# Mutating a minibinder against carbonic anhydrase

The target is carbonic anhydrase: MNNLRVFSLPLLGKELRKTTPNQQVMACRSDACAPRSRNDALHPLWKSRLPIPGGARQSPIHIQRKGSVYDPHLKPLKINYDPSRCLHVRNTGYLFQVEFDDSTEESGISGGPLGNHYRLKQFHFHWGAVNDWGSEHSVDNQVYPAELHLVHWNSVQYRSYEEAVMGENGLAVIGVFLKLGAHHRGLQKLVDVLPQIKHKDTQVALDQFDPSCLLPSCPDYWTYSGSLTTPPLTESVTWIIKKKAIEVDQNQLAEFRMLLFSAFGEEEKKMVNNFRPLQPLMNRTVRSSFQKQRNLKQEDKIPNRSS

The starting binder is: KRLTIKEKKEQLKDIEEYLEYFKEYKKENDSDEDDFSEIFEYFLNIIYDGVKKRLEEAEKEEKKK

Structure prediction before any mutation:
Amino acid sequence: MNNLRVFSLPLLGKELRKTTPNQQVMACRSDACAPRSRNDALHPLWKSRLPIPGGARQSPIHIQRKGSVYDPHLKPLKINYDPSRCLHVRNTGYLFQVEFDDSTEESGISGGPLGNHYRLKQFHFHWGAVNDWGSEHSVDNQVYPAELHLVHWNSVQYRSYEEAVMGENGLAVIGVFLKLGAHHRGLQKLVDVLPQIKHKDTQVALDQFDPSCLLPSCPDYWTYSGSLTTPPLTESVTWIIKKKAIEVDQNQLAEFRMLLFSAFGEEEKKMVNNFRPLQPLMNRTVRSSFQKQRNLKQEDKIPNRSS
Amino acid sequence: KRLTIKEKKEQLKDIEEYLEYFKEYKKENDSDEDDFSEIFEYFLNIIYDGVKKRLEEAEKEEKKK
């Protein structure tokens, strides 16, 4: 009775099986409906009626600012990336990944909510077919056109990414929202090679790419305990969601949308809407690294009616 | 505080139990869309093979001593 169904797989061997897995809310599948919202645009991967094994710490989640808890002991993140460790970009058939040489400690993160150093493995994005949705996480019911995930693994406790994926405190993922705005010069270096990986299972070299250009300057973040948002959905992730979005322009997002889920010789299917639906928060606390703005902001920032 | 050989073996056992969960679920639940279990099984097997490789390496290093 052990009250615990442990979805992340610590080496202590707790049993997973003894609960019924049928926990997913059945979604309506109307053949007559065109997509009208984010939930109607679900990728077929998420339309399965097979329930996902019951986890108490699944991602993504809706973040409510009012429900988050300021933690003054959260440290600033320490982020150091070595652009010479960037190897290539790969179309996986669900998204594209920019992969890094993780054989040494030069690229990684520490600090923040983390107890040790985590090595950069890869980064990827999730995005929508339209600008009205695409991100995985949401904040106060706002969904962004896209979301960046910088994926790191605990190299102090584990010897490889594969061990870390299944392990307690195995992964740390920084999430960054993308919104429409100014052209992003750093992102353009990546966007320029995407036509070369249009089809599933293709890749192209990309060297000298520094992913720190994709981080907002504001140090503020939320953090919570969650999971990978793609299979195997293991509950090994410390999530770090940056408060401030980065800006990208319409042409840059349009290039993401020109990629294909499909391989050469298959019917072309545009790679869009590659995001997982929101998962219940359950008994988790979302912590903030920053204090909520007080009513003094309203008093100090008397509405400015100028242009 | 890296994983010991025993802990790697337990991790493999945990992955095996997770794979068995999906096999049993498929037998108990008749669904038109089995792709989801197959996708999970695919990725779990990749992870299993990676951990198994690391275990074999650690066992060889211990025998050399």
């Amino acid at each position: 009775m052990n009250n615990l169904r442990v979805f992340s797989l610590p080496l202590l061997g707790k049993e997973l099986r003894k609960t019924t897995p049928n926990q997913q809310v059945m979604a309506c599948r109307s053949d007559a409906c065109a997509p009208r919202s984010r939930n109607d645009a679900l990728h077929p991967l998420w339309k399965s009626r097979l329930p996902i094994p019951g986890g108490a710490r699944q991602s993504p989640i809706h973040i409510q600012r009012k429900g988050s808890v300021y933690d003054p002991h959260l440290k600033p993140l320490k982020i150091n990336y070595d652009p010479s460790r960037c190897l290539h970009v790969r179309n996986t058939g669900y998204l594209f990944q920019v992969e890094f040489d993780d054989s040494t400690e030069e690229s990684g993160i520490s600090g923040g909510p983390l107890g040790n150093h985590y090595r950069l493995k890869q980064f990827h994005f999730h995005w929508g077919a339209v600008n009205d949705w695409g991100s995985e996480h949401s904040v106060d019911n706002q969904v962004y056109p896209a979301e960046l995930h910088l994926v790191h693994w605990n190299s102090v406790q584990y010897r490889s990414y594969e061990e870390a994926v299944m392990g307690e405190n195995g992964l740390a993922v920084i999430g960054v929202f993308l919104k429409l705005g100014a052209h992003h010069r750093g992102l353009q270096k990546l966007v320029d090679v995407l036509p070369q990986i249009k089809h599933k299972d293709t890749q192209v070299a990309l060297d000298q790419f520094d992913p720190s250009c994709l981080l907002p300057s504001c140090p503020d973040y939320w953090t919570y305990s969650g999971s990978l948002t793609t299979p195997p959905l293991t509950e090994s992730v410390t999530w770090i969601i940056k408060k401030k979005a980065i800006e990208v322009d319409q042409n840059q997002l349009a290039e993401f949308r020109m990629l294909l889920f499909s391989a050469f010789g298959e019917e072309e299917k545009k790679m869009v809407n590659n995001f997982r639906p929101l998962q219940p928060l359950m008994n988790r606390t979302v912590r903030s690294s920053f204090q909520k703005q007080r009513n003094l902001k309203q008093e100090d920032k008397i509405p400015n009616r100028s242009s | 505080k890296r994983l010991t050989i025993k802990e790697k073996k337990e991790q493999l056992k945990d992955i095996e139990e997770y794979l068995e969960y999906f096999k049993e679920y498929k037998k108990e639940n008749d669904s038109d869309e089995d792709d989801f279990s197959e996708i999970f099984e695919y990725f779990l097997n990749i992870i299993y093979d990676g951990v198994k490789k690391r275990l074999e390496e650690a066992e060889k290093e211990e025998k050399k001593k």

All structures here, and all verdicts on whether a mutation helps, harms or preserves binding, are computed rather than measured.

## Along the binder's first helix

The starting binder is the first template, and its E10 has no steady contact with the target. Is E10K predicted to be affinity-enhancing, affinity-reducing or neutral?

It is predicted to be neutral, so the template stays. K10 finds no steady partner either, although the pose shifts and binder F36 leaves target I52. Reversing the charge probably matters little because neither side chain engages the target.

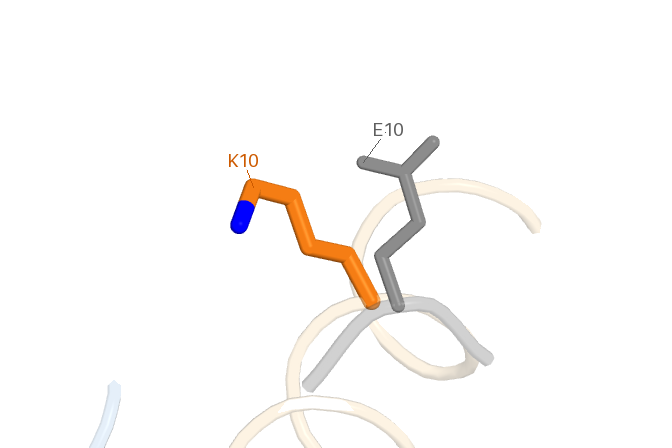
E10K is shown with the old binder laid onto the new pose, the old side chain gray and the new one orange; target residues, otherwise blue, are too distant to draw. In every panel, a dashed line is a polar contact in that particular model; the text follows the consensus of the predictions, so the two can differ.

Binder D14 rests against target L9. Could you check whether D14I gives the target a stronger predicted partner than the template?

No, an equivalent one, and the mutation is set aside. I14 lies against target R5, while binder E10 reaches target L4 and binder N29 hydrogen-bonds to target R49. These contacts seem to be worth about as much as the one they replace.

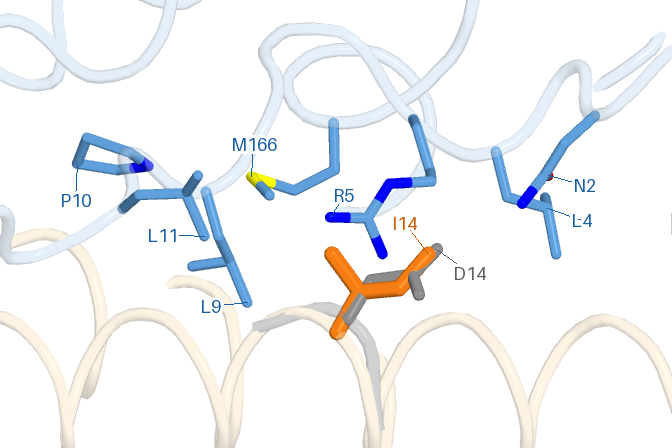
D14I is shown with target residues including L4, R5, L9 and M166.

Binder Q11 hydrogen-bonds to the backbone of target E163 and leans on target M166. Is Q11L predicted to strengthen or weaken binding?

It is predicted to weaken it, so Q11 stays. The mutant cannot be placed reliably on the target, which leaves its contacts unknown. A leucine side chain cannot form hydrogen bonds, so losing the link to the target backbone is a plausible cause.

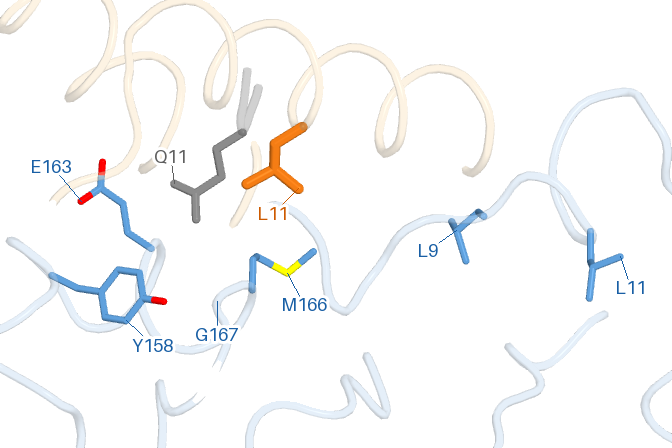
Q11L is shown with target residues including Y158, E163, M166 and G167.

Binder Y18 lies against target L9 and P53. How would you classify the predicted effect of Y18V on affinity: enhancing, reducing or neutral?

The prediction is neutral, and the template keeps Y18. In a shifted pose, V18 meets target F7, binder L3 gains target E163, and binder I39 gains target L45. The rearrangement may compensate for the missing ring.

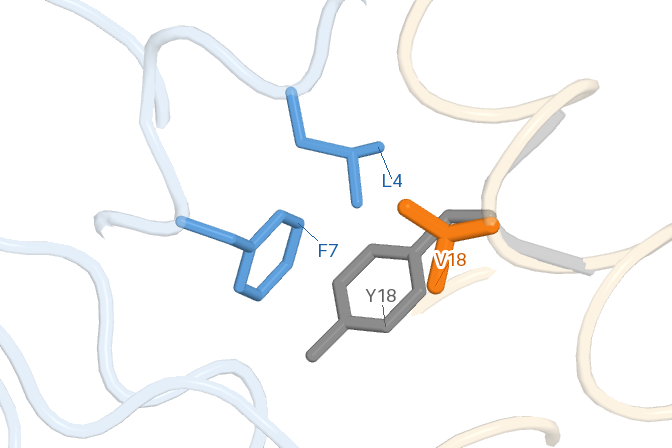
Y18V is shown near target L4 and F7, with the old binder laid onto the new pose.

## The binder's second helix and N-terminal loop

Binder V51, in the second helix, touches target E163. Would V51I be expected to give the target a stronger partner than the template?

Yes, a stronger predicted partner, and this mutant becomes the template. I51 spans target E162, E163 and M166. The pose shifts, bringing binder L3, D14 and F40 against target E163, R5 and P53, respectively. Isoleucine's extra carbon probably fills space beside the methionine and the nonpolar stems of the glutamates.

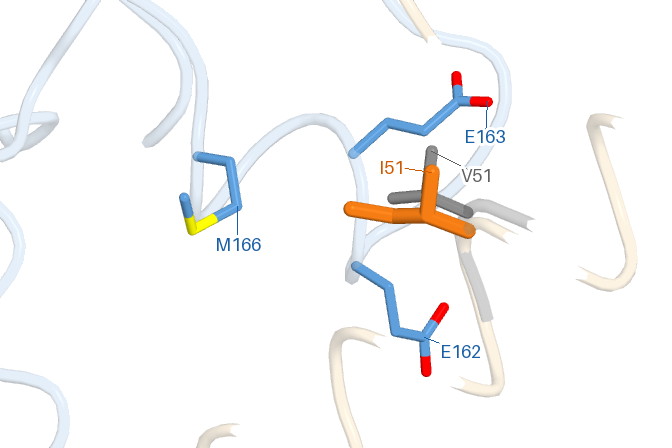
V51I is shown with target E162, E163 and M166.

Binder E10 now grazes target N3, while binder I47 sits against target E162, V165 and M166. Is the double mutant E10S/I47N predicted to bind more strongly or more weakly?

It is predicted to bind far more weakly, and both mutations are dropped. No dependable pose emerges. A polar amide may suit the valine and methionine surface poorly, and the earlier tolerance of E10K points suspicion toward I47N, but neither mutation is tested alone.

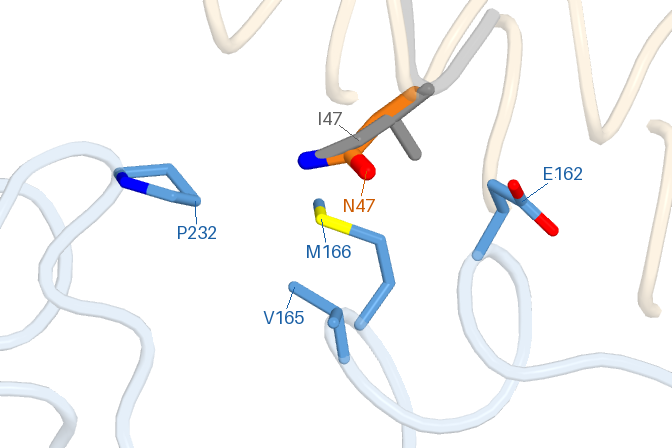
I47N is shown with target E162, V165, M166 and P232.

Binder R2, in the N-terminal loop, presses against the likewise positive target R159, and binder I47 still touches target E162, V165 and M166. Should R2F/I47L be classed as enhancing, reducing or preserving predicted affinity?

It enhances predicted affinity, and both mutations join V51I in the template. F2 lies against target Y158 and R159. L47 keeps the isoleucine's partners and adds target P232, while binder D14 loses target R5. Relief of charge repulsion, aromatic packing and a better leucine fit could all contribute, and their shares cannot be separated.

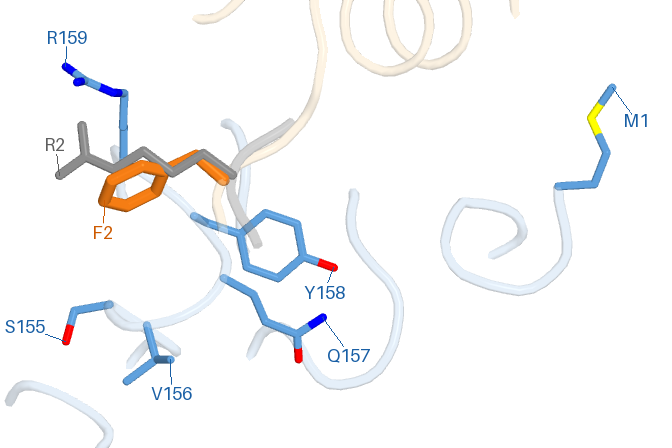
R2F is shown with target residues including V156, Q157, Y158 and R159.

In the second helix, binder F36 touches target L45, W46, S48, L50 and I52, and binder I51 touches target E162, E163 and M166. Can you tell whether F36Y/I51K makes a stronger predicted partner than the template?

No, a much weaker one, and the template is unchanged. The pose shifts, taking Y36 to target H43, P44 and L45. K51 lies along target E162 and M166 and hydrogen-bonds to the E162 backbone. Despite some new contacts elsewhere, binder L3 loses target Y158, binder F22 loses target P53, and binder Q11 loses its bond to target E163. Added length and polarity at either site might displace the binder, so neither mutation alone takes the blame.

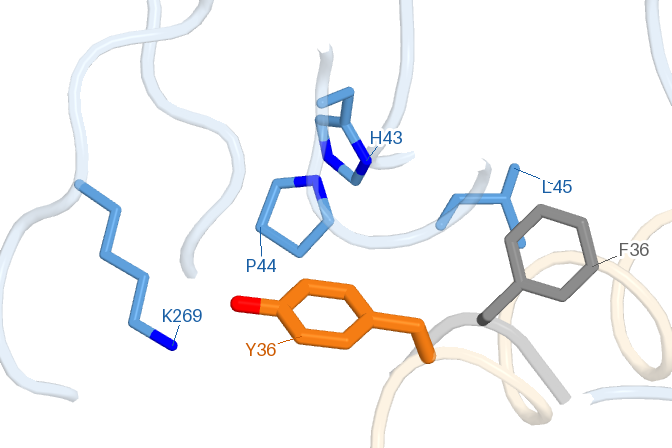
F36Y is shown with target H43, P44, L45 and K269, with the old binder laid onto the new pose.

Binder K1 only brushes target V156 and Q157. Is K1M predicted to tighten or loosen binding?

Neither; predicted binding stays about the same, and K1 is retained. The methionine skims the same residues, while binder F36 loses target W46. The tip of the chain probably engages too lightly for its chemistry to matter much.

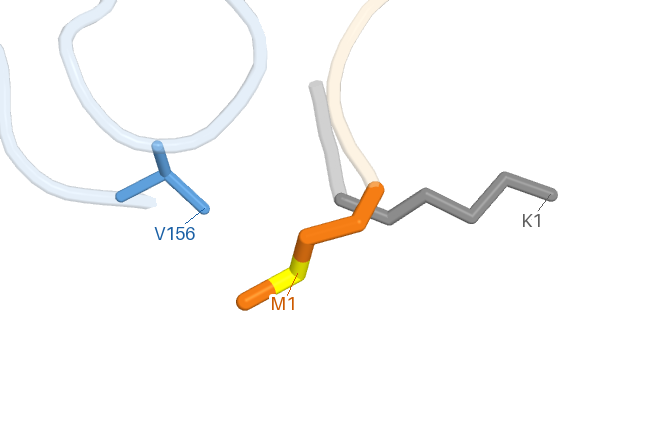
K1M is shown beside target V156.

## The start of the binder's second helix

The ring of binder F36 sits among target L45, W46, S48, L50 and I52. Is F36A affinity-enhancing, affinity-reducing or neutral in the prediction?

It is predicted to be strongly affinity-enhancing and enters the template. A36 makes only glancing contact with target L45, S48 and L50. Elsewhere, binder F2 gains target V156, binder D14 gains target F7, and binder Q11 adds a hydrogen bond to the backbone of target M166. Binder L44 and L47 lose target F7 and P232, respectively.

The ring may have crowded this region and kept the rest of the binder from settling, which would also fit the result for F36Y/I51K. A side chain with many neighbors is not necessarily a helpful one.

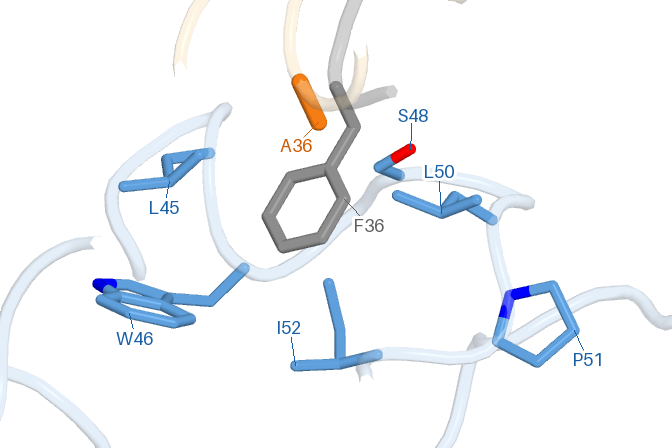
F36A is shown with target L45, W46, S48, L50, P51 and I52.

Binder I39 rests on target P231. Does I39M offer the target a stronger predicted partner than the template?

No, a comparable one, so I39 stays. M39 keeps target P231 and extends to target L45 and Y94. The cost of ordering a more flexible side chain may cancel the benefit of its reach.

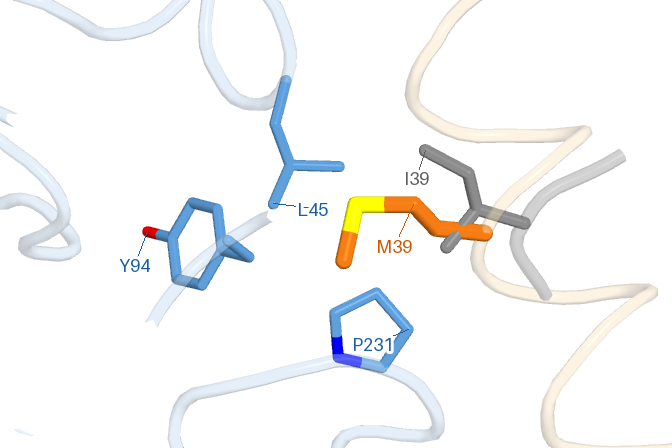
I39M is shown with target L45, Y94 and P231.

Binder F40 bridges two target loops, touching I52 and P53 in one and P231, P232 and L233 in the other. Is F40N expected to strengthen or weaken binding?

It is predicted to weaken it greatly, and F40 is kept. N40 reaches only target P231, and the contacts that binder F2, Q11 and D14 gained with F36A disappear. A small polar amide probably cannot replace a ring in this hydrophobic junction, and the effect seems to spread across the interface.

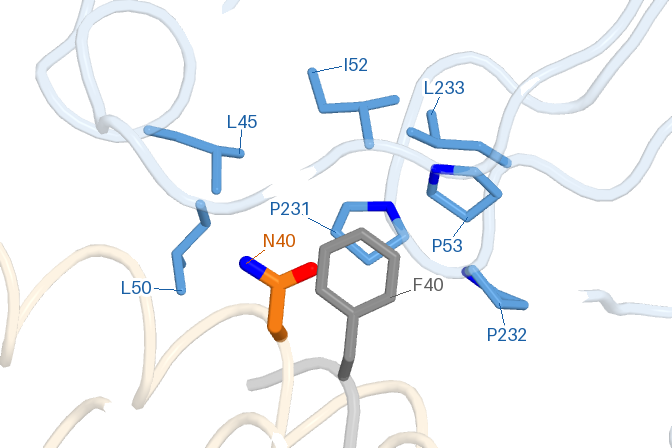
F40N is shown with target residues including I52, P53, P231, P232 and L233.

## Around target Y158 to E163

Binder G50, in the second helix, scarcely reaches target E162. Which describes the modelled affinity of G50E: enhanced, reduced or unchanged?

Modelled affinity is reduced, so G50 remains. E50 presses on target E162, bringing negative charges together. Binder E33, D35 and F43 gain contacts, but binder F2 loses target V156, binder Y18 loses target P53, and binder Q11 loses its bond to target M166. Repulsion is a likely cause, though added bulk may also matter.

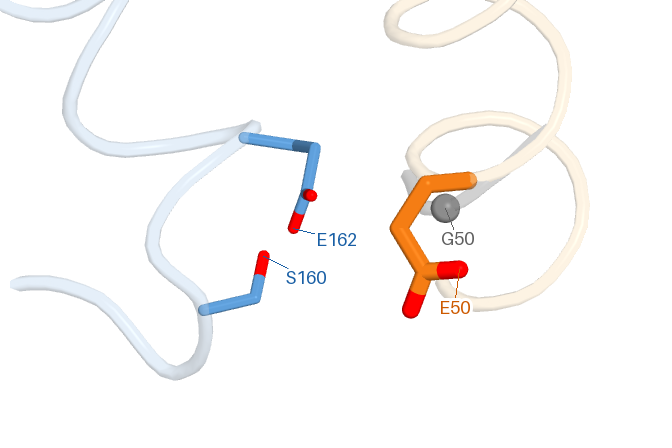
G50E is shown with target S160 and E162.

Binder L3, in the N-terminal loop, nestles against target Y158 and E163. Could you work out whether L3A is predicted to be a stronger partner than the template?

No, it is predicted to be a far weaker one, and L3 stays. The mutant has no trustworthy pose from which to read contacts. Alanine is probably too short to hold the loop against the target's tyrosine.

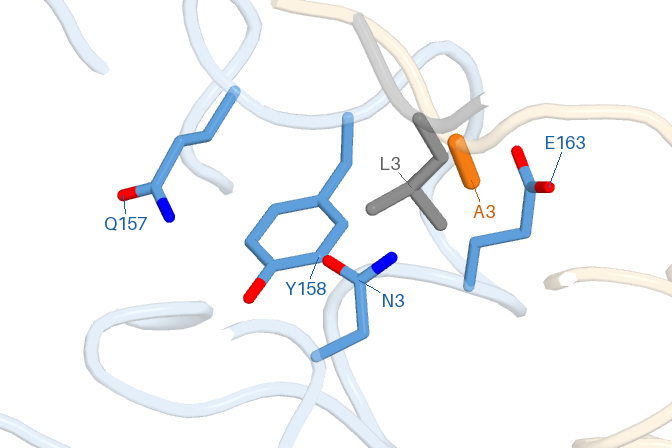
L3A is shown with target N3, Q157, Y158 and E163.

## The interface as a whole

The best design is R2F/F36A/I47L/V51I, which has a confidently modelled interface and is predicted to bind far better than the starting binder.

Its sequence is: KFLTIKEKKEQLKDIEEYLEYFKEYKKENDSDEDDASEIFEYFLNILYDGIKKRLEEAEKEEKKK

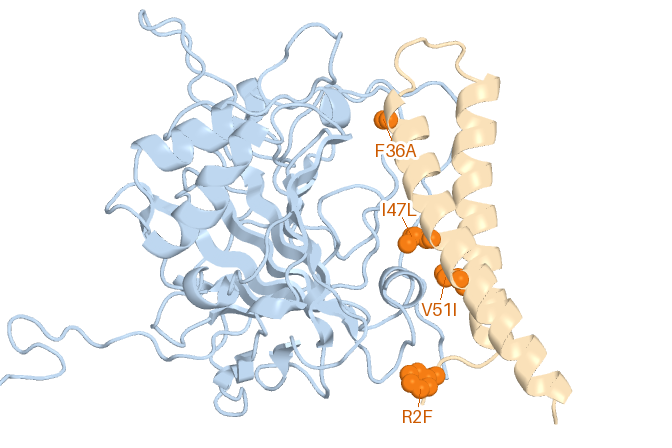
The final complex is shown with the target pale blue, the binder pale orange and the side chains that differ from the start as orange spheres.

The predictions favor a binder with a large hydrophobic side chain at 40, such as phenylalanine, between target P53 and the P231–L233 loop. They also favor leucine at binder position 3, against target Y158, and glutamine at binder position 11, to hydrogen-bond to the target backbone. The target's E162–M166 surface suits branched nonpolar side chains at binder positions 47 and 51, with isoleucine preferred over valine at 51. Binder L47 and F2 are favored as a pair. At binder position 36, a small alanine is much preferred to phenylalanine.

The predictions argue against trimming binder L3, replacing Q11 with leucine, putting a small polar residue at 40, or placing an acid at 50 beside target E162. Polar residues at binder positions 47 and 51 also look unfavorable, though that evidence comes only from double mutants. The single mutations tried at binder positions 1, 10, 14, 18 and 39 leave predicted binding about the same.